# Tuning an antibody against ribosomal protein uL23

The target is archaeal large ribosomal subunit protein uL23.

Target sequence: MVLKHVLPSEKATLMIDAENKLPFVVDLRANRAEIKREVEIVFETPVKSVRTMISSKGKKKAIIEFEDEGKAKEVGTSLGIL

Starting antibody Fv, numbered sequentially along each chain: VH: QVQLQESGPGLVKPSETLSLTCTVSGFSMKFSGWHWVRQAPGKGLEWLGVIFYLGNAKYNTPFTSRLTISVDTSKNQFSLKLSSVTAADTAVYYCARELNRYSPHWGQGTLVTVSS VL: EIVLTQSPDFQSVTPKEKVTITCRASQSVSKYLHWYQQKPDQSPKLLIKHASTLLSGIPSRFSGSGSGTDFTLTINSLEAEDAATYYCQQTNSLPYTFGQGTKLEIK

A model of the two together, with the target as the first chain:
């Protein structure tokens, strides 16, 4: 499983509302295609794009943009971060 | 397949604490809400509360002083403790998994009777 | 708290007839309204999520419609196995709430 956990923060809340995006920590070895596939399976919804980055602490982050309008808010609410 | 199973004592004395555990199998507890719902005999469904994987819980208003929901991710379990029970707390207790703001998976339910 | 009111409370229906059950919310729940079927001594079974999306394995005679405050569950040709109590549930906001139920039985 390449998804590790959601990143709850004030910045994540803004991202959800403004951009329909949700940040996760993912496995260091995961590529964007694997991340997209797992998000689509876990949350049963299409993903528009995935951006990845490595933090200064060596953690891999993924910013998930959902295809359907309002989906990041729906998912974030179900994860208890809103 | 995801399976949820409630367990705990079926009989609890008044004023004591009702304690139940839901064991989750076939699925990670990540990325879901973990709910308790109850149904008194012959009555409708009553939502009690939820815990999320990160350990934050939310409770229905009448229960905020008596109800605690907790999660143990190492055991793939979440639990309910309801203190100071009365006969009004006699019900079938269900655990359920929420995904994307709907709940496709429910346990079988366990009857808890509060009686002297 | 969002109150869900179902109508009717009880209905006795002849097989093969169309059945309509309504659920009205005290304030908007957007699409976050779900329908459950519960038979005696069983846990609730989710039939329809998000107002109108049928769950896998649920017969196509079941359908849901509505958004906001007014929602409908329809059984287009009732079968004997459909005798049960039906509940609506909202998940728009906490606390989550259920309707009072509609008991459906066969004449």
């Amino acid at each position: 499983m390449v998804l590790k956990h959601v990143l709850p923060s004030e910045k994540a809340t803004l991202m959800i509302d403004a951009e329909n995006k949700l940040p996760f920590v993912v496995d260091l070895r995961a590529n964007r295609a694997e991340i997209k596939r797992e998000v689509e399976i876990v949350f049963e919804t299409p993903v528009k794009s995935v951006r990845t980055m490595i933090s200064s602490k060596g953690k891999k982050k993924a910013i998930i943009e959902f295809e359907d309008e309002g989906k990041a808010k729906e998912v974030g609410t179900s994860l208890g971060i809103l | 397949q995801v399976q949820l199973q409630e367990s705990g004592p079926g009989l609890v004395k008044p004023s004591e604490t009702l304690s139940l555990t839901c064991t989750v199998s076939g699925f990670s507890m990540k990325f879901s809400g973990w709910h308790w719902v109850r149904q008194a005999p012959g009555k409708g469904l009553e939502w009690l509360g939820v815990i999320f994987y990160l350990g934050n819980a939310k409770y229905n208003t009448p229960f905020t002083s008596r109800l605690t929901i907790s999660v143990d991710t190492s055991k793939n379990q979440f639990s309910l403790k309801l203190s100071s029970v009365t006969a009004a707390d006699t019900a079938v207790y269900y655990c359920a998994r929420e995904l994307n703001r709907y709940s496709p998976h429910w346990g079988q339910g366990t009857l808890v009777t509060v009686s002297s | 708290e969002i109150v869900l009111t179902q109508s009717p409370d009880f209905q006795s229906v002849t097989p093969k007839e169309k059945v309509t059950i309504t659920c009205r919310a005290s304030q908007s729940v957007s699409k976050y309204l779900h329908w459950y079927q519960q038979k005696p001594d069983q846990s609730p079974k989710l039939l329809i999520k998000h107002a109108s999306t049928l769950l896998s394995g649920i017969p196509s005679r079941f359908s849901g419609s509505g958004s906001g405050t007014d929602f409908t569950l329809t059984i287009n040709s009732l079968e004997a196995e459909d005798a049960a109590t039906y509940y609506c549930q909202q998940t728009n906001s906490l606390p989550y709430t259920f309707g009072q139920g509609t008991k459906l039985e066969i004449k």

Every structure and binding effect here is a computed prediction, and nothing has been measured.

## Round 1

Problem: VH Asn100, in CDR-H3, rests against the target's helical Phe43. If we make VH Asn100→Pro, do we lose affinity?

Solution: Yes, predicted affinity falls sharply, and the starting design remains the current lead. No reliable binding pose emerges. Proline restricts the backbone and lacks an amide hydrogen, so it may distort the loop.

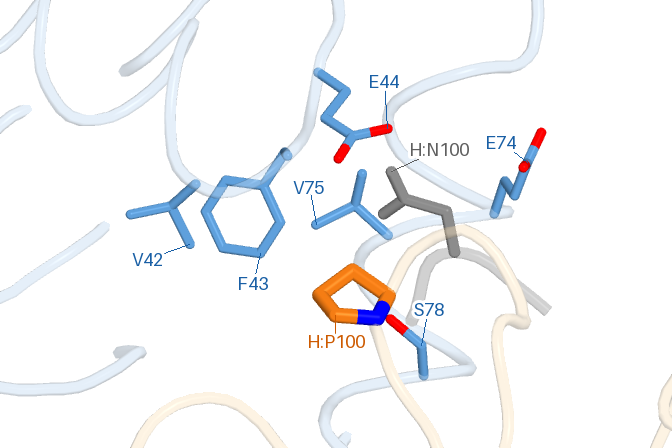
VH Asn100→Pro near target Phe43, Glu44 and Ser78, with the old side chain gray, the new one orange and target residues blue. Each close-up shows one of several predicted models, with close polar atoms joined by dashes; the text follows the consensus of the predictions, so the two can differ.

## Round 2

Problem: VH Lys30 in CDR-H1 hydrogen-bonds to the backbone of target Lys4, while VH Leu54 in CDR-H2 leans on target Pro8. Judge VH Lys30→Leu + Leu54→Gln: does binding drop?

Solution: No, predicted binding climbs, and this becomes the current lead. VH Leu30 only grazes target Leu3 and Lys4, but VH Gln54 bonds to the backbone of target Val6. VH Tyr53 also meets target His5, and VH Asn100 bonds to target Glu44. The new hydrogen bonds may help, though neither mutation can be credited alone.

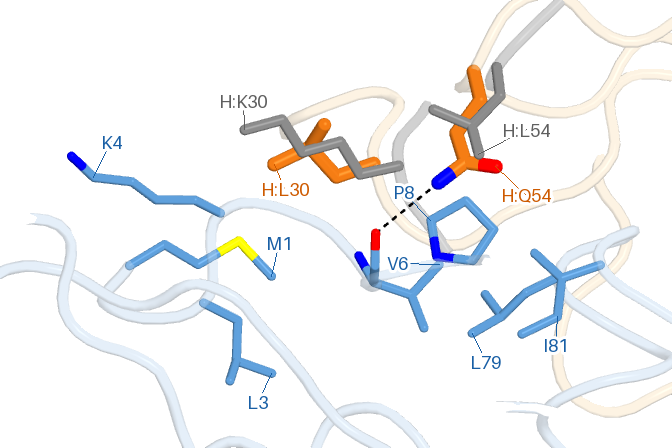
VH Lys30→Leu + Leu54→Gln with target Leu3, Lys4, Val6 and Pro8.

## Round 3

Problem: VH Asn100 now touches target Phe43 and hydrogen-bonds to its backbone and to target Glu44. Quick check on VH Asn100→Pro: gain, loss, or wash?

Solution: A large predicted loss, again without a trustworthy pose, so the lead stands. Proline cannot donate asparagine's hydrogen bonds, which probably contributes.

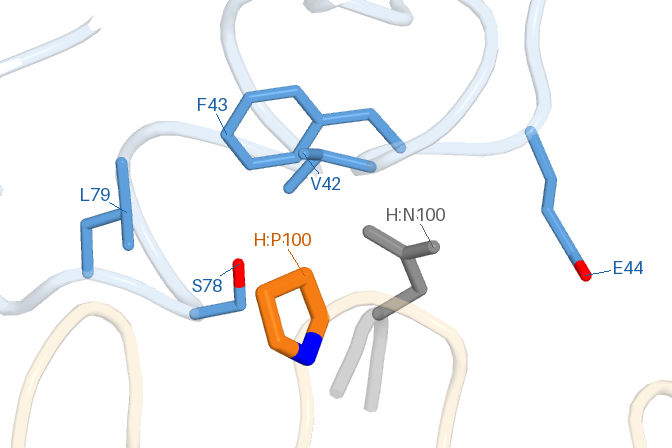
VH Asn100→Pro beside target Val42, Phe43 and Glu44.

## Round 4

Problem: VH Phe52 in CDR-H2 lies against target Ser78, Leu79 and Gly80, while VH Asn100 holds target Phe43 and Glu44. Does the antibody bind better with VH Phe52→Gly + Asn100→Pro?

Solution: No, it is predicted to bind worse, and both are dropped. The pose shifts, with VH Gly52 just brushing target Leu79 and VH Pro100 sitting against target Phe43 and Val75. VH Phe31 loses target His5 and Leu79. New contacts from VH Gln54 and Lys58 apparently cannot replace the missing ring and hydrogen bonds.

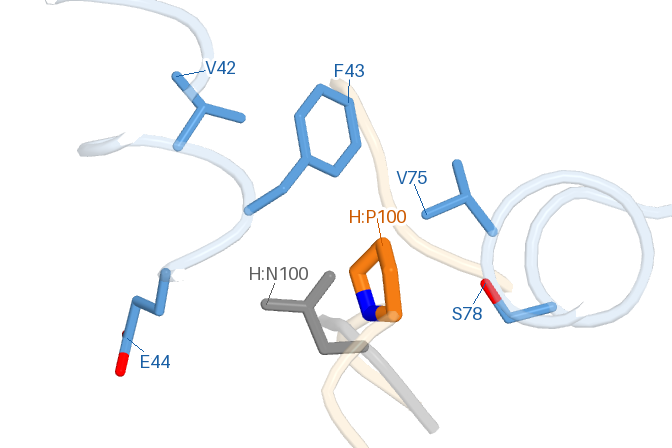
VH Asn100→Pro with target Phe43, Glu44 and Val75.

## Round 5

Problem: VH Gly33 in CDR-H1 scarcely reaches target Ser78. If we make VH Gly33→Tyr, do we lose affinity?

Solution: Yes, modelled affinity falls steeply, so glycine stays. There is no dependable pose to inspect, but a large ring may simply not fit against this target helix.

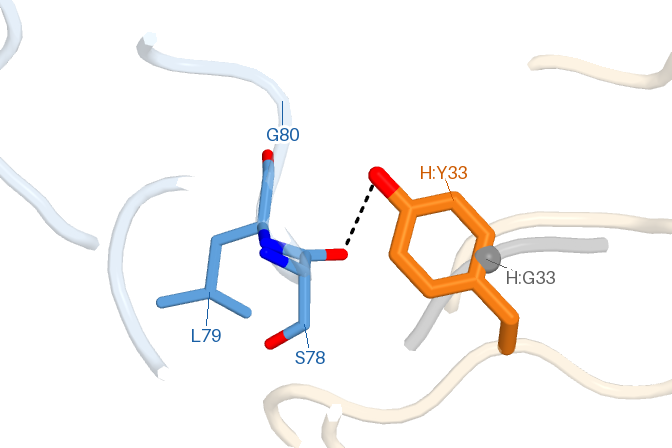
VH Gly33→Tyr near target Ser78, Leu79 and Gly80.

## Round 6

Problem: VH Leu30 makes only glancing contact with target Leu3 and Lys4. Judge VH Leu30→Arg: does binding drop?

Solution: No, computed binding climbs, and the mutation joins the lead. VH Arg30 hydrogen-bonds to the backbone of target Lys4, as the original lysine did. VH Glu98 and the VH Asn100 backbone gain bonds to target Ser78, while VH Tyr53 releases target His5 and Val6, and VH Asn100 loses its bond to target Glu44. The benefit may owe as much to this rearrangement as to arginine's own bond.

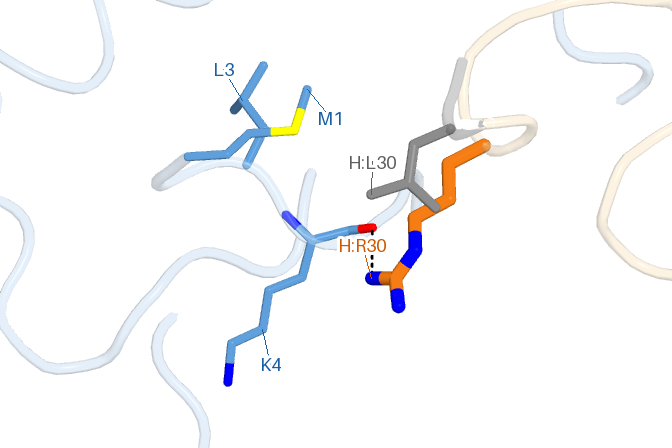
VH Leu30→Arg with target Met1, Leu3 and Lys4.

## Round 7

Problem: VH Tyr53 in CDR-H2 now has no lasting contact with the target. Is VH Tyr53→Ile a gain, a loss, or a wash?

Solution: A predicted loss, and the lead is unchanged. Isoleucine does not settle against the target either, so contacts do not explain the result.

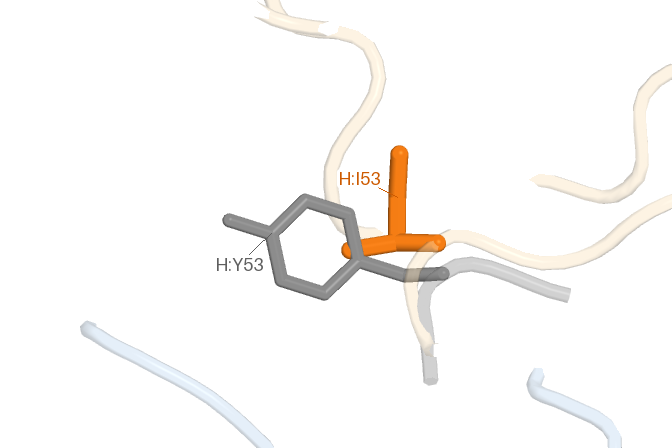
VH Tyr53→Ile, with no target residue close enough to draw.

## Round 8

Problem: VH Phe31 in CDR-H1 nestles among target Leu3, His5, Phe24, Val42, Phe43 and Leu79. Does the antibody bind better with VH Phe31→Tyr?

Solution: No, predicted binding is far worse, so phenylalanine stays. VH Tyr31 picks up target Met1 but loses His5 and Phe24, and VH Glu98 and Arg101 lose their bonds to target Ser78. This largely hydrophobic pocket probably has trouble accommodating an extra hydroxyl.

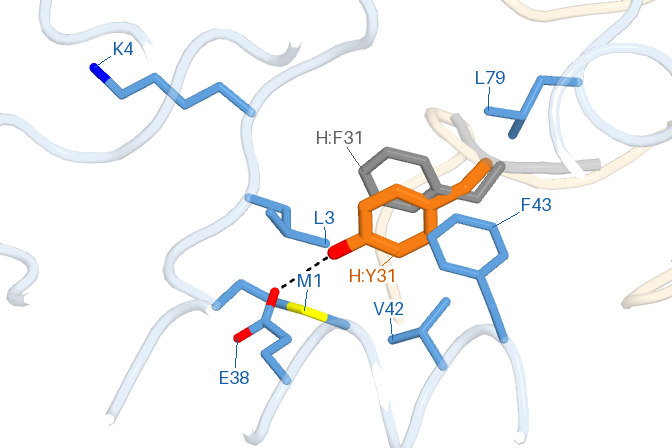
VH Phe31→Tyr among target Met1, Leu3, Val42, Phe43 and Leu79.

## Round 9

Problem: VH Phe52 covers target Ser78, Leu79 and Gly80, where a helix gives way to a loop. If we make VH Phe52→Asn, do we lose affinity?

Solution: Yes, predicted affinity falls a long way, and the lead stands. VH Asn52 keeps no stable target contact, and VH Glu98 and Asn100 lose their bonds to target Ser78. The broad ring likely supports those neighboring bonds in a way a small polar group cannot.

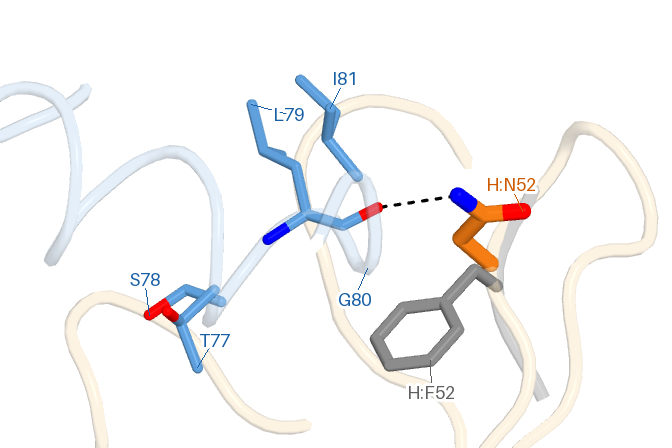
VH Phe52→Asn beside target Ser78, Leu79 and Gly80.

## Round 10

Problem: VH Gly33 still only skims target Ser78. Judge VH Gly33→Ser: does binding drop?

Solution: No, modelled binding climbs, giving a new lead. VH Ser33 hydrogen-bonds to the backbone of target Ser78, and VH Phe31 trades target Leu79 for Val6. Serine seems small enough to add a bond where tyrosine may have been too bulky.

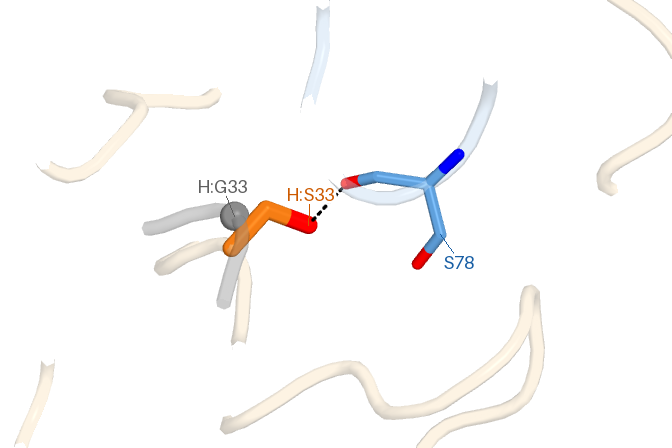
VH Gly33→Ser with target Ser78.

## Round 11

Problem: VH Asn100 bonds to the backbone of target Phe43 and, through its own backbone, to target Ser78. Quick check on VH Asn100→Pro in this setting: gain, loss, or wash?

Solution: A heavy predicted loss, so asparagine stays. VH Pro100 touches target Phe43 but makes neither bond, and VH Phe31 loses target His5, Val6 and Phe24. A new salt bridge from VH Arg101 to target Glu44 apparently cannot compensate.

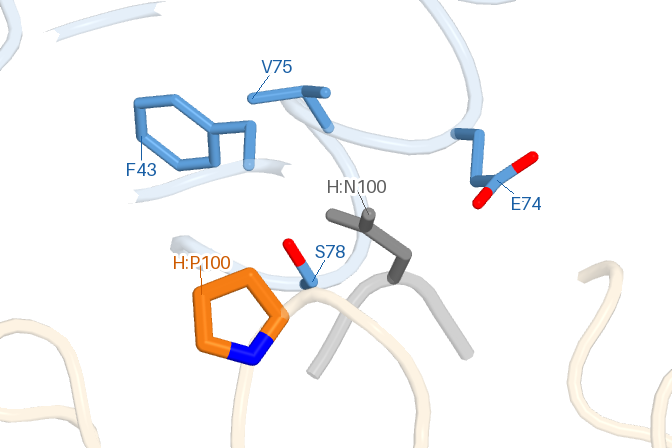
VH Asn100→Pro with target Phe43, Glu74, Val75 and Ser78.

## Round 12

Problem: With VH Ser33 in place, VH Tyr53 still lacks a stable target contact. Does the antibody bind better with VH Tyr53→Ile?

Solution: Yes, it is predicted to bind better, and this becomes the current lead. VH Ile53 has no persistent contact either, so the interface offers no explanation. Only VH position 33 differs from round 7, suggesting that the effect depends on context.

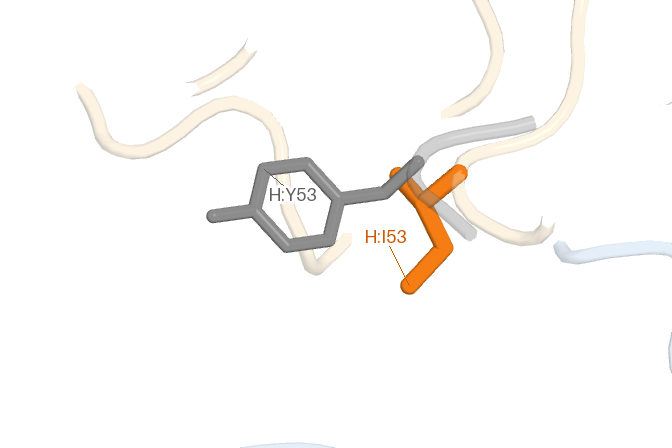
VH Tyr53→Ile, with no target residue within drawing range.

## Round 13

Problem: VH Asn100 keeps its bonds to target Phe43 and Ser78 and also touches target Glu74. If we make VH Asn100→Asp, do we lose affinity?

Solution: Yes, computed affinity plunges, and the lead stands. The antibody shifts, leaving VH Asp100 against target Ser78 without either bond, while VH Ser33 and Glu98 lose their bonds to that serine. Aspartate's side chain cannot donate a hydrogen bond, and its charge is probably unwelcome near target Glu44 and Glu74.

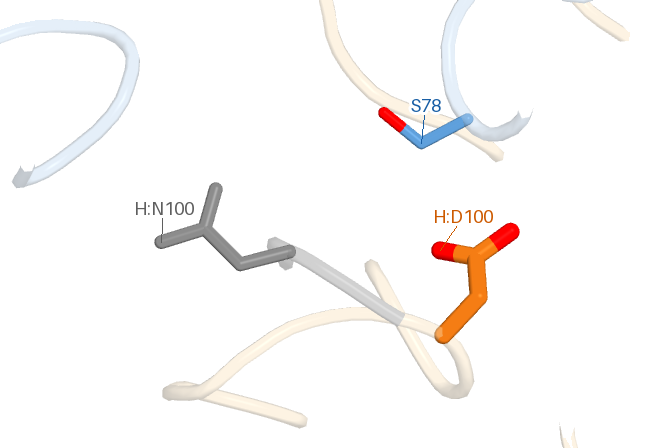
VH Asn100→Asp near target Ser78, with the old binder laid onto the new pose.

## Round 14

Problem: VH Arg30 hydrogen-bonds to the backbone of target Lys4, on a strand. Judge VH Arg30→Leu: does binding drop?

Solution: No, predicted binding holds about steady, and the lead keeps arginine. VH Leu30 merely brushes target Lys4 and Leu79. Arginine's advantage in round 6 seems conditional, with its bond dispensable in this background.

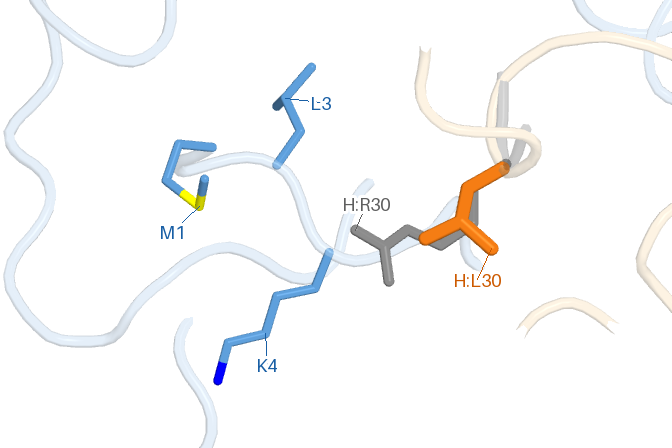
VH Arg30→Leu with target Met1, Leu3 and Lys4.

## Round 15

Problem: VH Gln54 now bonds to the backbone of target Leu79. Is VH Gln54→Leu a gain, a loss, or a wash?

Solution: A predicted wash, so glutamine stays. VH Leu54 returns to target Pro8, and VH Phe31 loses target Val6. Hydrophobic contact may roughly offset the lost hydrogen bond.

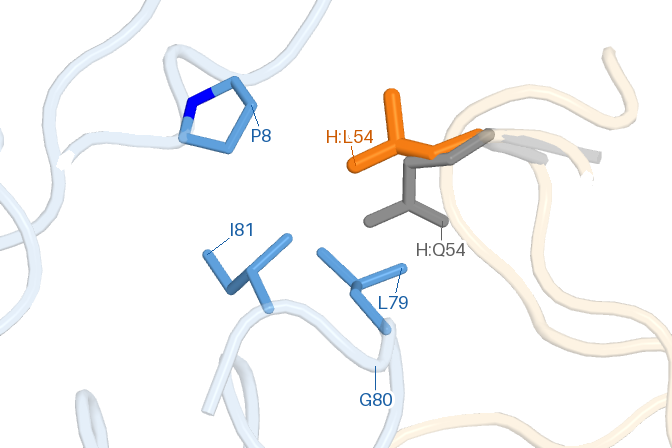
VH Gln54→Leu with target Pro8, Leu79, Gly80 and Ile81.

## Round 16

Problem: VH Phe31 now sits among target Met1, Leu3, His5, Val6, Phe24, Val42 and Phe43. Does the antibody bind better with VH Phe31→Tyr?

Solution: No, modelled binding is worse, and the lead is unchanged. VH Tyr31 bonds to the backbone of target Leu3 but loses target His5, Val6 and Phe24. Even with a partner, the hydroxyl appears to spoil the ring's fit.

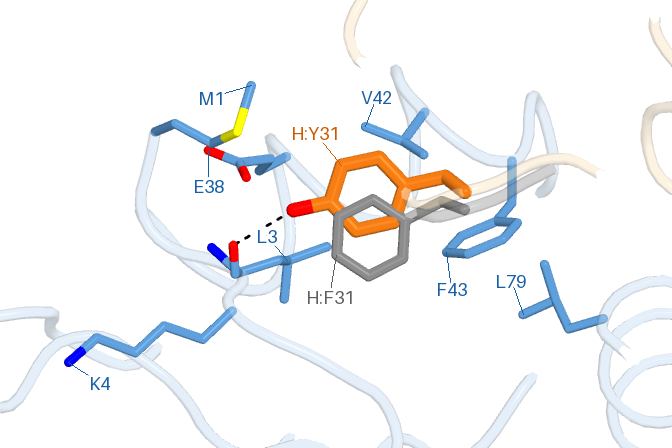
VH Phe31→Tyr among target Met1, Leu3, Val42 and Phe43.

## What uL23 wants from a binder

The best design comes from round 12 and carries VH Lys30→Arg + Gly33→Ser + Tyr53→Ile + Leu54→Gln. It is predicted to bind far better than the start.

Final sequence: VH: QVQLQESGPGLVKPSETLSLTCTVSGFSMRFSSWHWVRQAPGKGLEWLGVIFIQGNAKYNTPFTSRLTISVDTSKNQFSLKLSSVTAADTAVYYCARELNRYSPHWGQGTLVTVSS VL: EIVLTQSPDFQSVTPKEKVTITCRASQSVSKYLHWYQQKPDQSPKLLIKHASTLLSGIPSRFSGSGSGTDFTLTINSLEAEDAATYYCQQTNSLPYTFGQGTKLEIK

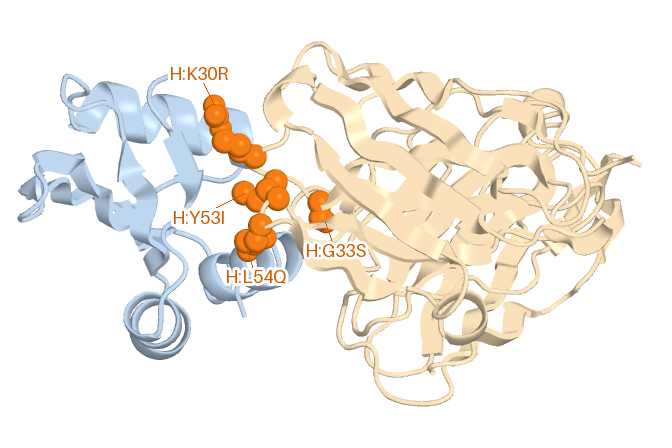
The whole final complex, with the target pale blue, the binder pale orange and side chains that differ from the start as orange spheres.

The predictions favor three anchors: phenylalanine at VH 31 in the hydrophobic pocket, phenylalanine at VH 52 over target Leu79 and Gly80, and a neutral asparagine at VH 100 linking target Phe43 and Ser78. They also favor a small serine at VH 33, which joins VH Glu98, Asn100 and Arg101 in hydrogen-bonding to target Ser78.

The target's acidic residues find partners too, with Glu44 meeting VH Tyr102 and Glu74 meeting VL Lys31 and Tyr32, though no round tests those binder positions. VH 30 and 54 each accept either a long polar side chain or leucine in the best design, and isoleucine at VH 53 helps in only one of two backgrounds.

The choices to avoid, by these predictions, are proline or aspartate at VH 100, tyrosine at VH 31 or 33, and a small residue in place of the ring at VH 52.